Q: The target is the mitochondrial import receptor subunit TOM20, from rosids: MEFSQDDFDRLLMFEHTRKSAEATYAKDPLDADNLTKWGGALIELSQFQSVPDAKNMLTDAISKLEEALVINPAKADTLWYIGNANTSYAFLTPDLAEAKVYFDKASDYFQQAVDEEPSNDLYRKSLEVTAKSCTWRFISMESVNRLWVEGLLLLPMQRVPRRTRRVVI

The starting minibinder is: MSIKERIKEYREFKEAKKKLEKLLKEPGLSEEEKLEKFKKFLKEVSGLSKETIFALAGHFSAMMAIAELN

In silico complex, binder last:
Amino acid sequence: MEFSQDDFDRLLMFEHTRKSAEATYAKDPLDADNLTKWGGALIELSQFQSVPDAKNMLTDAISKLEEALVINPAKADTLWYIGNANTSYAFLTPDLAEAKVYFDKASDYFQQAVDEEPSNDLYRKSLEVTAKSCTWRFISMESVNRLWVEGLLLLPMQRVPRRTRRVVI
Amino acid sequence: MSIKERIKEYREFKEAKKKLEKLLKEPGLSEEEKLEKFKKFLKEVSGLSKETIFALAGHFSAMMAIAELN
């Protein structure tokens, strides 16, 4: 596995950001900027997790960002971050109907961010990417479903469960 | 799940993501060509968990969406 120096530096930076946000939250739980920083750090840290752990971390990020929106509903960077969290979760979600719910939420949050800061190209691009991502998600899952059927027919020796629950061997 | 199993899943997912990214970086690939490369890639990783394969499909989808902006 290749874990570049840049990846390592990003991991350390976002771990520090998370720890700082936790400490600030203990002293000032109504700081929307801090909650936004915390949620943003959790989104970034999710990239270094296994799939199940990444999904859990994204749920935590959404929770922090939603808390920030309760305090300041028009905070554009928070709206953008929660759009990102929902998009990331959608990509990790195998059920397409559920994934679409998260893509629709992301589009709504990105649209709100655009409405708050219309001159921010990043927010507009995020909205465009989300629309295209939903389309490509359906296309990519068609391929996975077809391969799943073909893989089962072509690889009978792999019917033995790859995962075992044996703790001690 | 043990810590060893979680590390293994992370490594497998990360390695597969990087391989997919390299496959799709070639300049001049049409969307159809990228989709065919993705289908071939799925056969190479068919031994990974179903959840990991779904996540790789998600990553492919994000790459295709971003590519349309460039």

A: All structures and outcomes here are computed, not measured, and real binding may differ.

Q: Binder Ser61 hydrogen-bonds to target Trp136, Arg137 and Ser140; binder Glu68 forms a salt bridge with target Lys132. Tell me if p.Ser61Gln with p.Glu68Arg compromises predicted binding.

A: Yes, severely. No reliable pose emerges. Arginine may repel Lys132, but neither change is isolated.

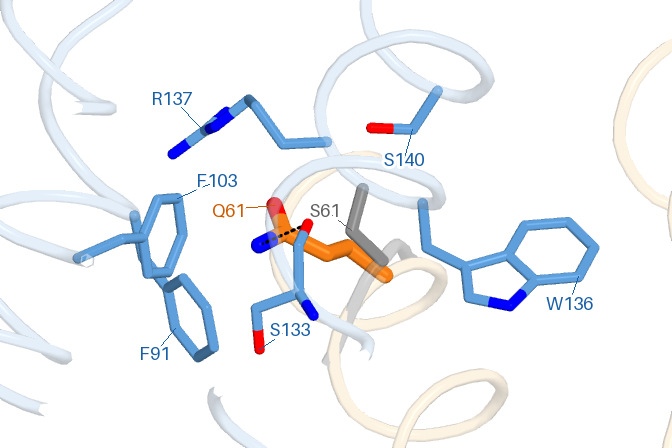
p.Ser61Gln near target Trp136, Arg137 and Ser140, with the old side chain gray, the new orange and target residues blue. Dashes in these pictures mark polar contacts in a single prediction; the text follows the consensus of the predictions, so the two can differ.

Q: Binder Arg11 grazes target Met1. Is the p.Arg11Val variant predicted to bind less well than the incumbent, still the starting design?

A: No, about as well. Valine rests against Met1, apparently adding little.

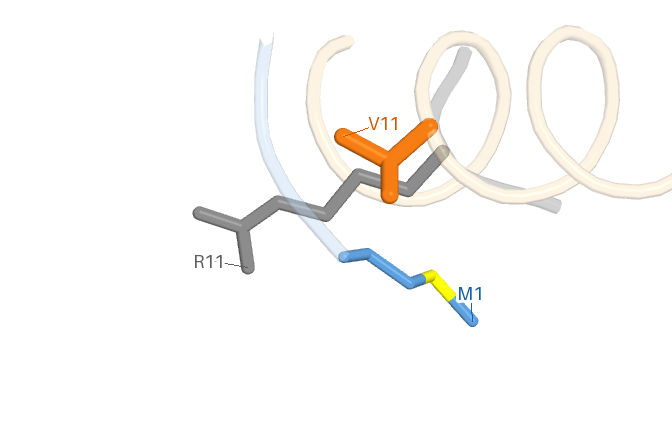
p.Arg11Val beside target Met1.

Q: Binder Phe13 touches target Val51. Does p.Phe13Leu with p.Arg11Lys strengthen, weaken or preserve binding, by your best estimate?

A: Preserves it, by this estimate. Lysine reaches target Glu2, while leucine scarcely meets Val51. The incumbent stays.

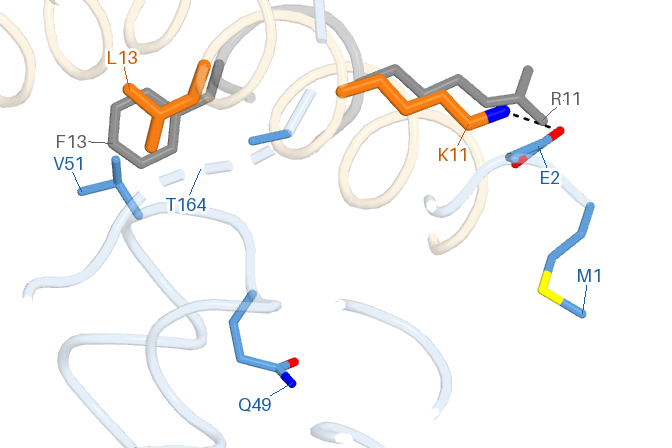
p.Phe13Leu and p.Arg11Lys near target Glu2 and Val51.

Q: Binder Lys14 touches target Met1 and pairs with Asp7. Does p.Lys14Arg with p.Ser61Asp undermine what the incumbent does well?

A: No, predicted binding improves, and both changes carry forward. Arg14 hydrogen-bonds to target Glu2's backbone and touches Phe3. Asp61 keeps the Ser140 hydrogen bond and gains a salt bridge with target Arg137. That charge pairing plausibly helps, though this trial cannot divide the credit.

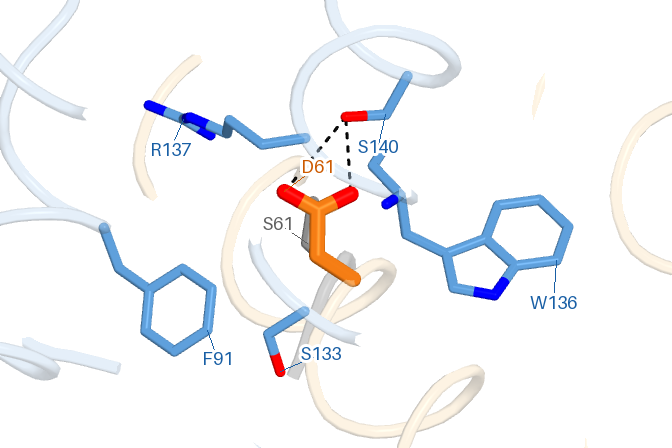
p.Ser61Asp near target Arg137 and Ser140.

Q: Binder Phe54, on helix 3, lies against target Pro94, Met141, Val144 and Trp148. Which way does predicted binding move with p.Phe54Thr?

A: Upward, so this becomes the incumbent. Threonine settles against target Leu92, Thr93 and Pro94, and binder Ile53 now reaches Trp148. The smaller side chain may let the helix seat better.

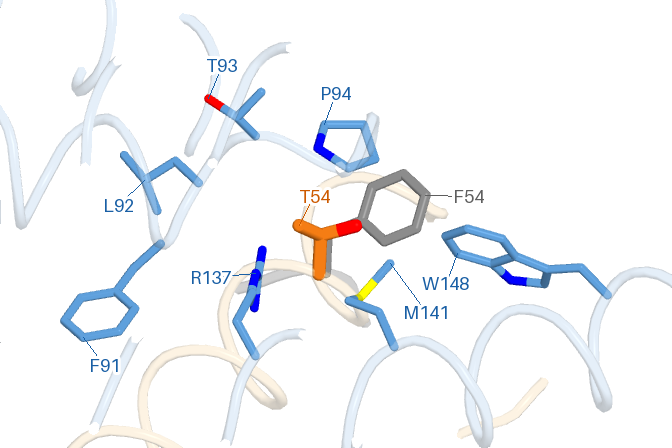
p.Phe54Thr near target Leu92, Thr93 and Pro94.

Q: Binder Tyr10 touches target Phe3 and Phe48, and Arg11 still grazes Met1. Is the target predicted to be held less tightly after p.Tyr10Phe with p.Arg11Leu?

A: No, about equally tightly, and neither is kept. Phenylalanine retains those contacts and adds target Gln49; leucine meets Met1. The tyrosine hydroxyl seems dispensable.

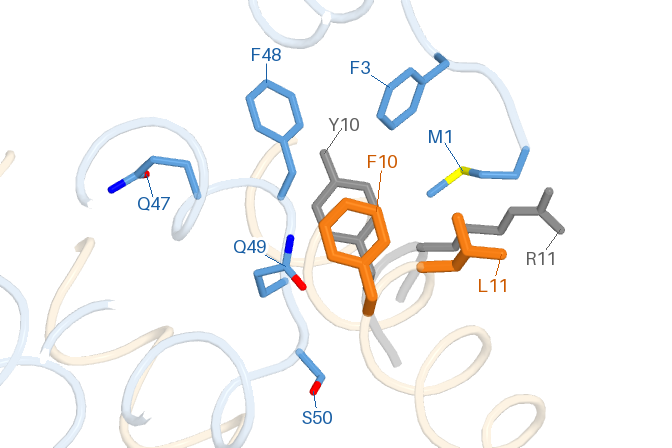
p.Tyr10Phe and p.Arg11Leu near target Met1, Phe3 and Phe48.

Q: Binder Glu31 touches target Trp136, and binder Gly58 lies just within reach of target Phe91 and Arg137. Tell me if p.Glu31Gln with p.Gly58Ala compromises modelled binding.

A: Yes, badly. Glutamine barely reaches Trp136. Alanine presses on Phe91, which binder Asp61 stops touching. The added methyl may wedge the helix away, though either change could be responsible.

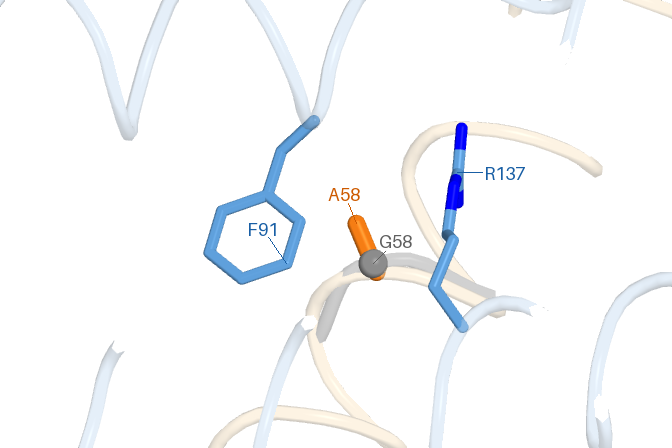
p.Gly58Ala near target Phe91 and Arg137.

Q: Binder Ala62 touches target Phe91. Is the p.Ala62Val variant expected to bind less well than the incumbent?

A: No, about as well, and the incumbent stands. Valine also meets Phe91, suggesting room for a larger group.

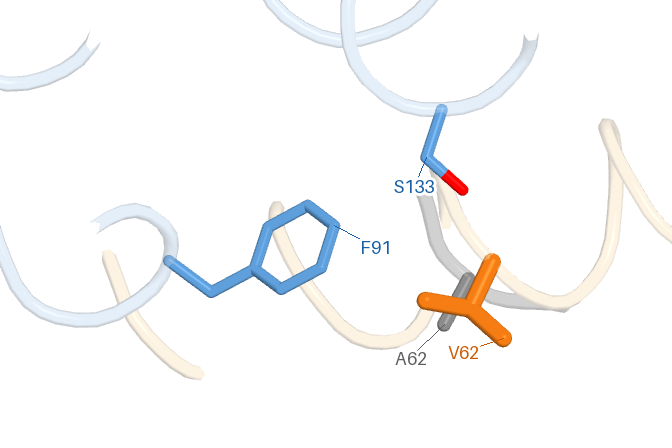
p.Ala62Val near target Phe91 and Ser133.

Q: Binder Lys39 touches target Ser143, and Asp61 pairs with target Arg137. What is your estimate for p.Lys39Arg with p.Asp61Asn: stronger, weaker or preserved binding?

A: Much weaker, by this estimate. Asparagine keeps the Ser140 hydrogen bond but loses the salt bridge. Arg39 hydrogen-bonds to Ser143 but sits near positively charged target Arg146. Lost attraction and added repulsion could both contribute.

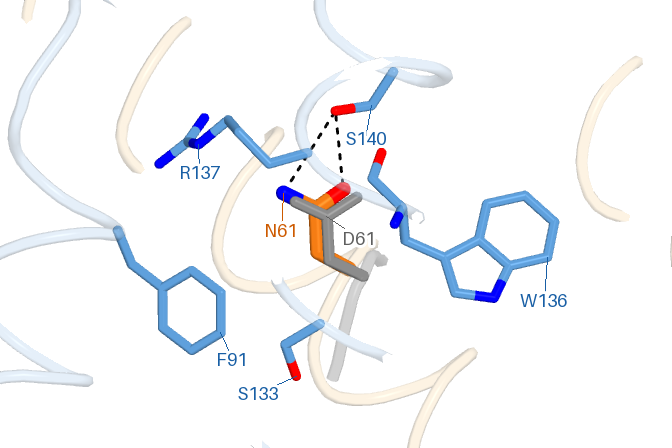
p.Asp61Asn near target Arg137 and Ser140.

Q: Binder Glu9 skims target Ser50, and binder Glu51 touches target Val51. Does p.Glu9Ala with p.Glu51Phe undermine the incumbent's predicted binding?

A: Yes, heavily. With no dependable pose, contacts cannot explain why.

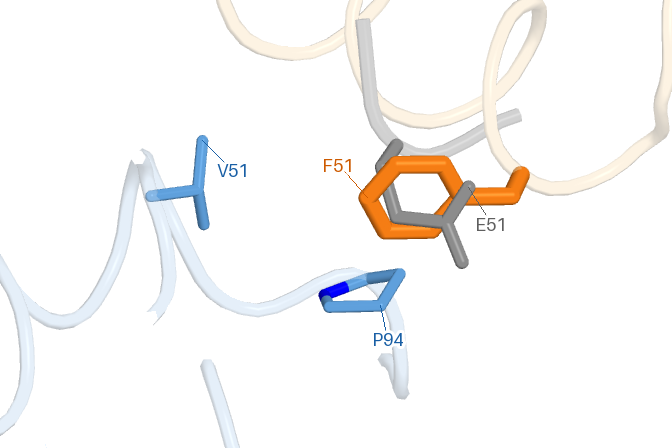
p.Glu51Phe near target Val51 and Pro94.

Q: Binder Arg6 pairs with target Asp53; binder Glu31 and Phe60 touch target Trp136. In which direction does predicted binding move with p.Arg6Lys, p.Glu31Ile and p.Phe60Leu?

A: Neither, so the incumbent remains. Lysine keeps the salt bridge and isoleucine still meets Trp136, while leucine touches only target Ser140. Retaining the charge at 6 may help the design tolerate this.

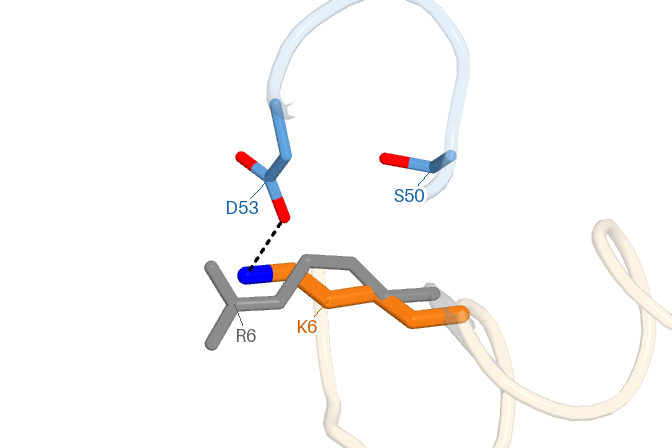
p.Arg6Lys near target Ser50 and Asp53.

Q: Binder Lys50 rests on target Trp148, and Gly58 lies near target Phe91 and Arg137. Is the target expected to be bound less tightly after p.Lys50Phe with p.Gly58Val?

A: Yes, far less tightly. Phenylalanine adds target Leu153 and valine presses on Phe91 and Arg137, but the binder shifts, breaking its Arg6 salt bridge. Crowding at 58 would fit the alanine trial too, though neither isolates it.

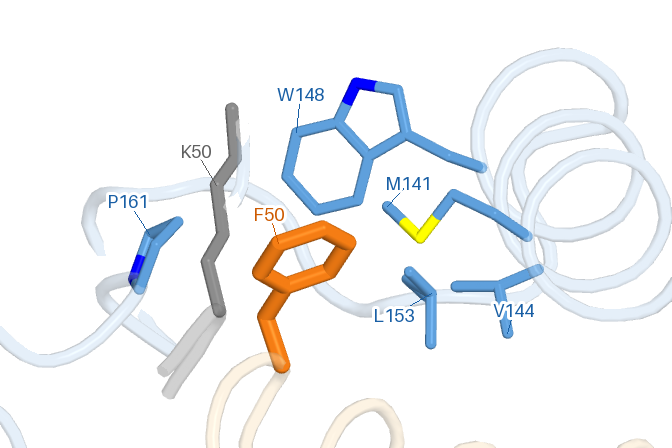
p.Lys50Phe near target Trp148 and Leu153.

Q: Binder Asp61 contacts target Phe91, Trp136, Arg137 and Ser140. Tell me if reverting it alone, p.Asp61Ser, compromises predicted binding.

A: Yes, it does. Serine hydrogen-bonds to Ser140 and the target backbone, but loses the Arg137 salt bridge and the Phe91 contact. This isolates aspartate's benefit, probably its negative charge.

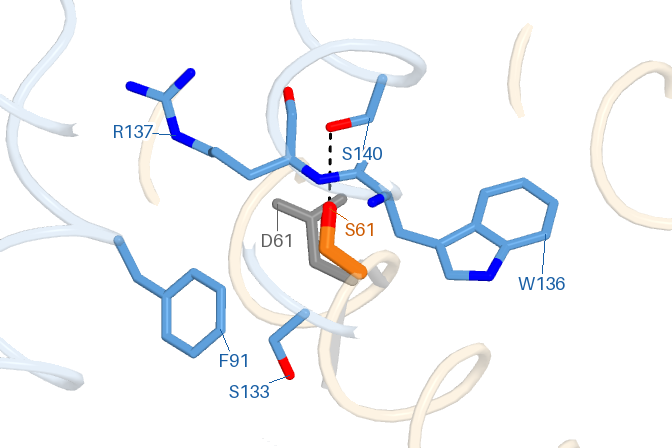
p.Asp61Ser near target Trp136, Arg137 and Ser140.

Q: Binder Ala57 lightly touches target Arg137, Ser140, Met141 and Val144. Is the p.Ala57Leu variant predicted to bind less well than the incumbent?

A: Yes, far less well. Leucine packs more closely there, but Leu35, Phe38 and Leu42 on binder helix 2 lose contacts with target Ile139, Ser140 and Ser143, respectively. The bulk probably props the surfaces apart.

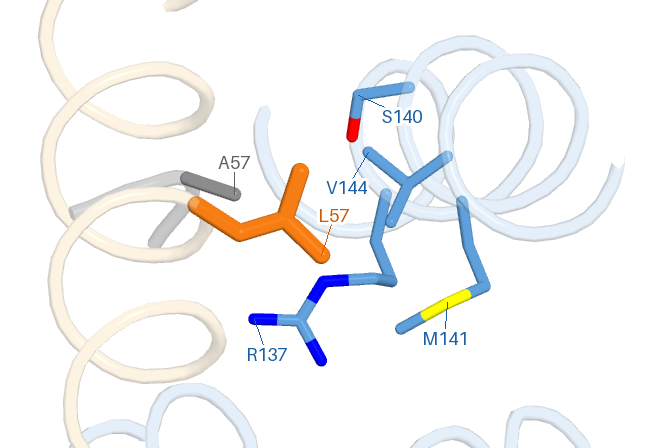
p.Ala57Leu near target Arg137, Ser140 and Met141.

Q: Binder Ile53 sits against target Val144 and Trp148, and Glu9 skims target Ser50. Would you estimate that p.Glu9Pro with p.Ile53His strengthens, weakens or preserves binding?

A: Weakens it greatly, by this estimate. Histidine loses Val144, proline still skims Ser50, and the binder shifts. Proline may distort helix 1, or polar histidine may suit the hydrophobic patch poorly.

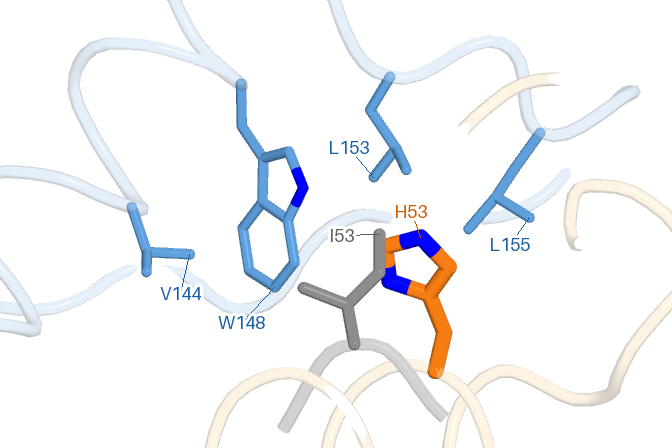
p.Ile53His near target Val144 and Trp148.

Q: Binder Arg6, Asp61 and Glu68 pair with target Asp53, Arg137 and Lys132, respectively. Do p.Arg6Ala, p.Asp61Pro and p.Glu68Arg together undermine the incumbent?

A: Yes, predicted binding falls sharply, with no trustworthy pose. Each change removes a charge pairing, and proline may also disrupt helix 3.

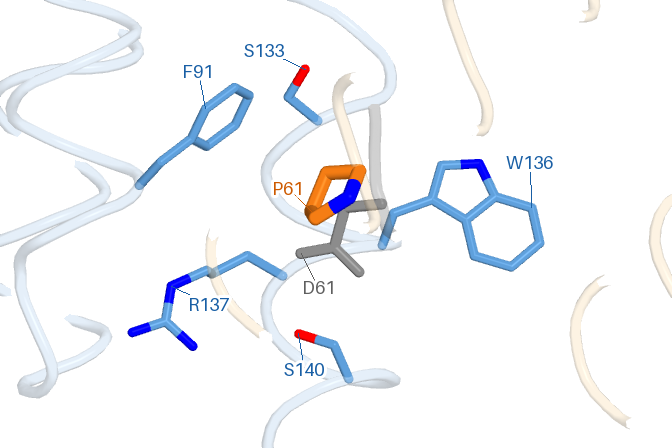
p.Asp61Pro near target Trp136, Arg137 and Ser140.

Q: Binder Tyr10 touches target Phe3 and Phe48, binder Ala62 meets target Phe91, and binder Leu69 meets target Glu128, Val129 and Lys132. Which way does predicted binding go with p.Tyr10Phe, p.Ala62Tyr and p.Leu69Val?

A: Upward, and all are kept. Phe10 holds the same contacts, Tyr62 spans target Phe91 and Val129, and Val69 adds target Lys125. Broader packing along helix 3 may explain it, but no change is isolated.

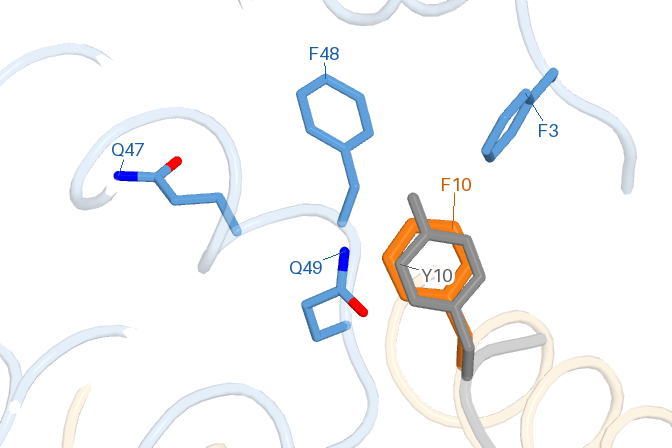
p.Tyr10Phe near target Phe3 and Phe48.

Q: Which design is best overall?

A: This incumbent, predicted to bind far better than the start, carries p.Tyr10Phe, p.Lys14Arg, p.Phe54Thr, p.Ser61Asp, p.Ala62Tyr and p.Leu69Val: MSIKERIKEFREFREAKKKLEKLLKEPGLSEEEKLEKFKKFLKEVSGLSKETITALAGHFDYMMAIAEVN

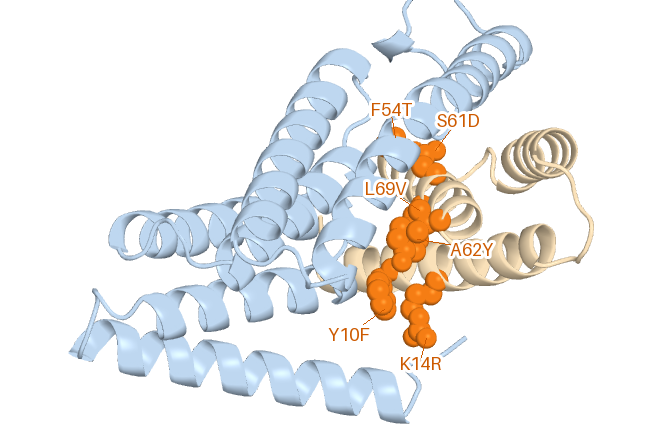
The final complex, with the target pale blue, the binder pale orange and side chains differing from the start as orange spheres.

Q: What does this target want from a binder?

A: The predictions most clearly favor aspartate at binder position 61, facing target Arg137, and threonine rather than phenylalanine at 54, against target Leu92 to Pro94. The best model also pairs binder Arg6, Arg14 and Glu68 with target Asp53, Asp7 and Lys132. It places aromatic rings at 10 and 62, against target Phe48 and Phe91, and hydrophobic side chains at 35, 38, 42 and 53 along the target helix running from Ile139 to Trp148.

The predictions argue against bulk at 57 and losing the charge at 61. Less certainly, since these changes never come alone, they disfavor enlarging Gly58, reversing the charge at 68 and putting proline into the helices.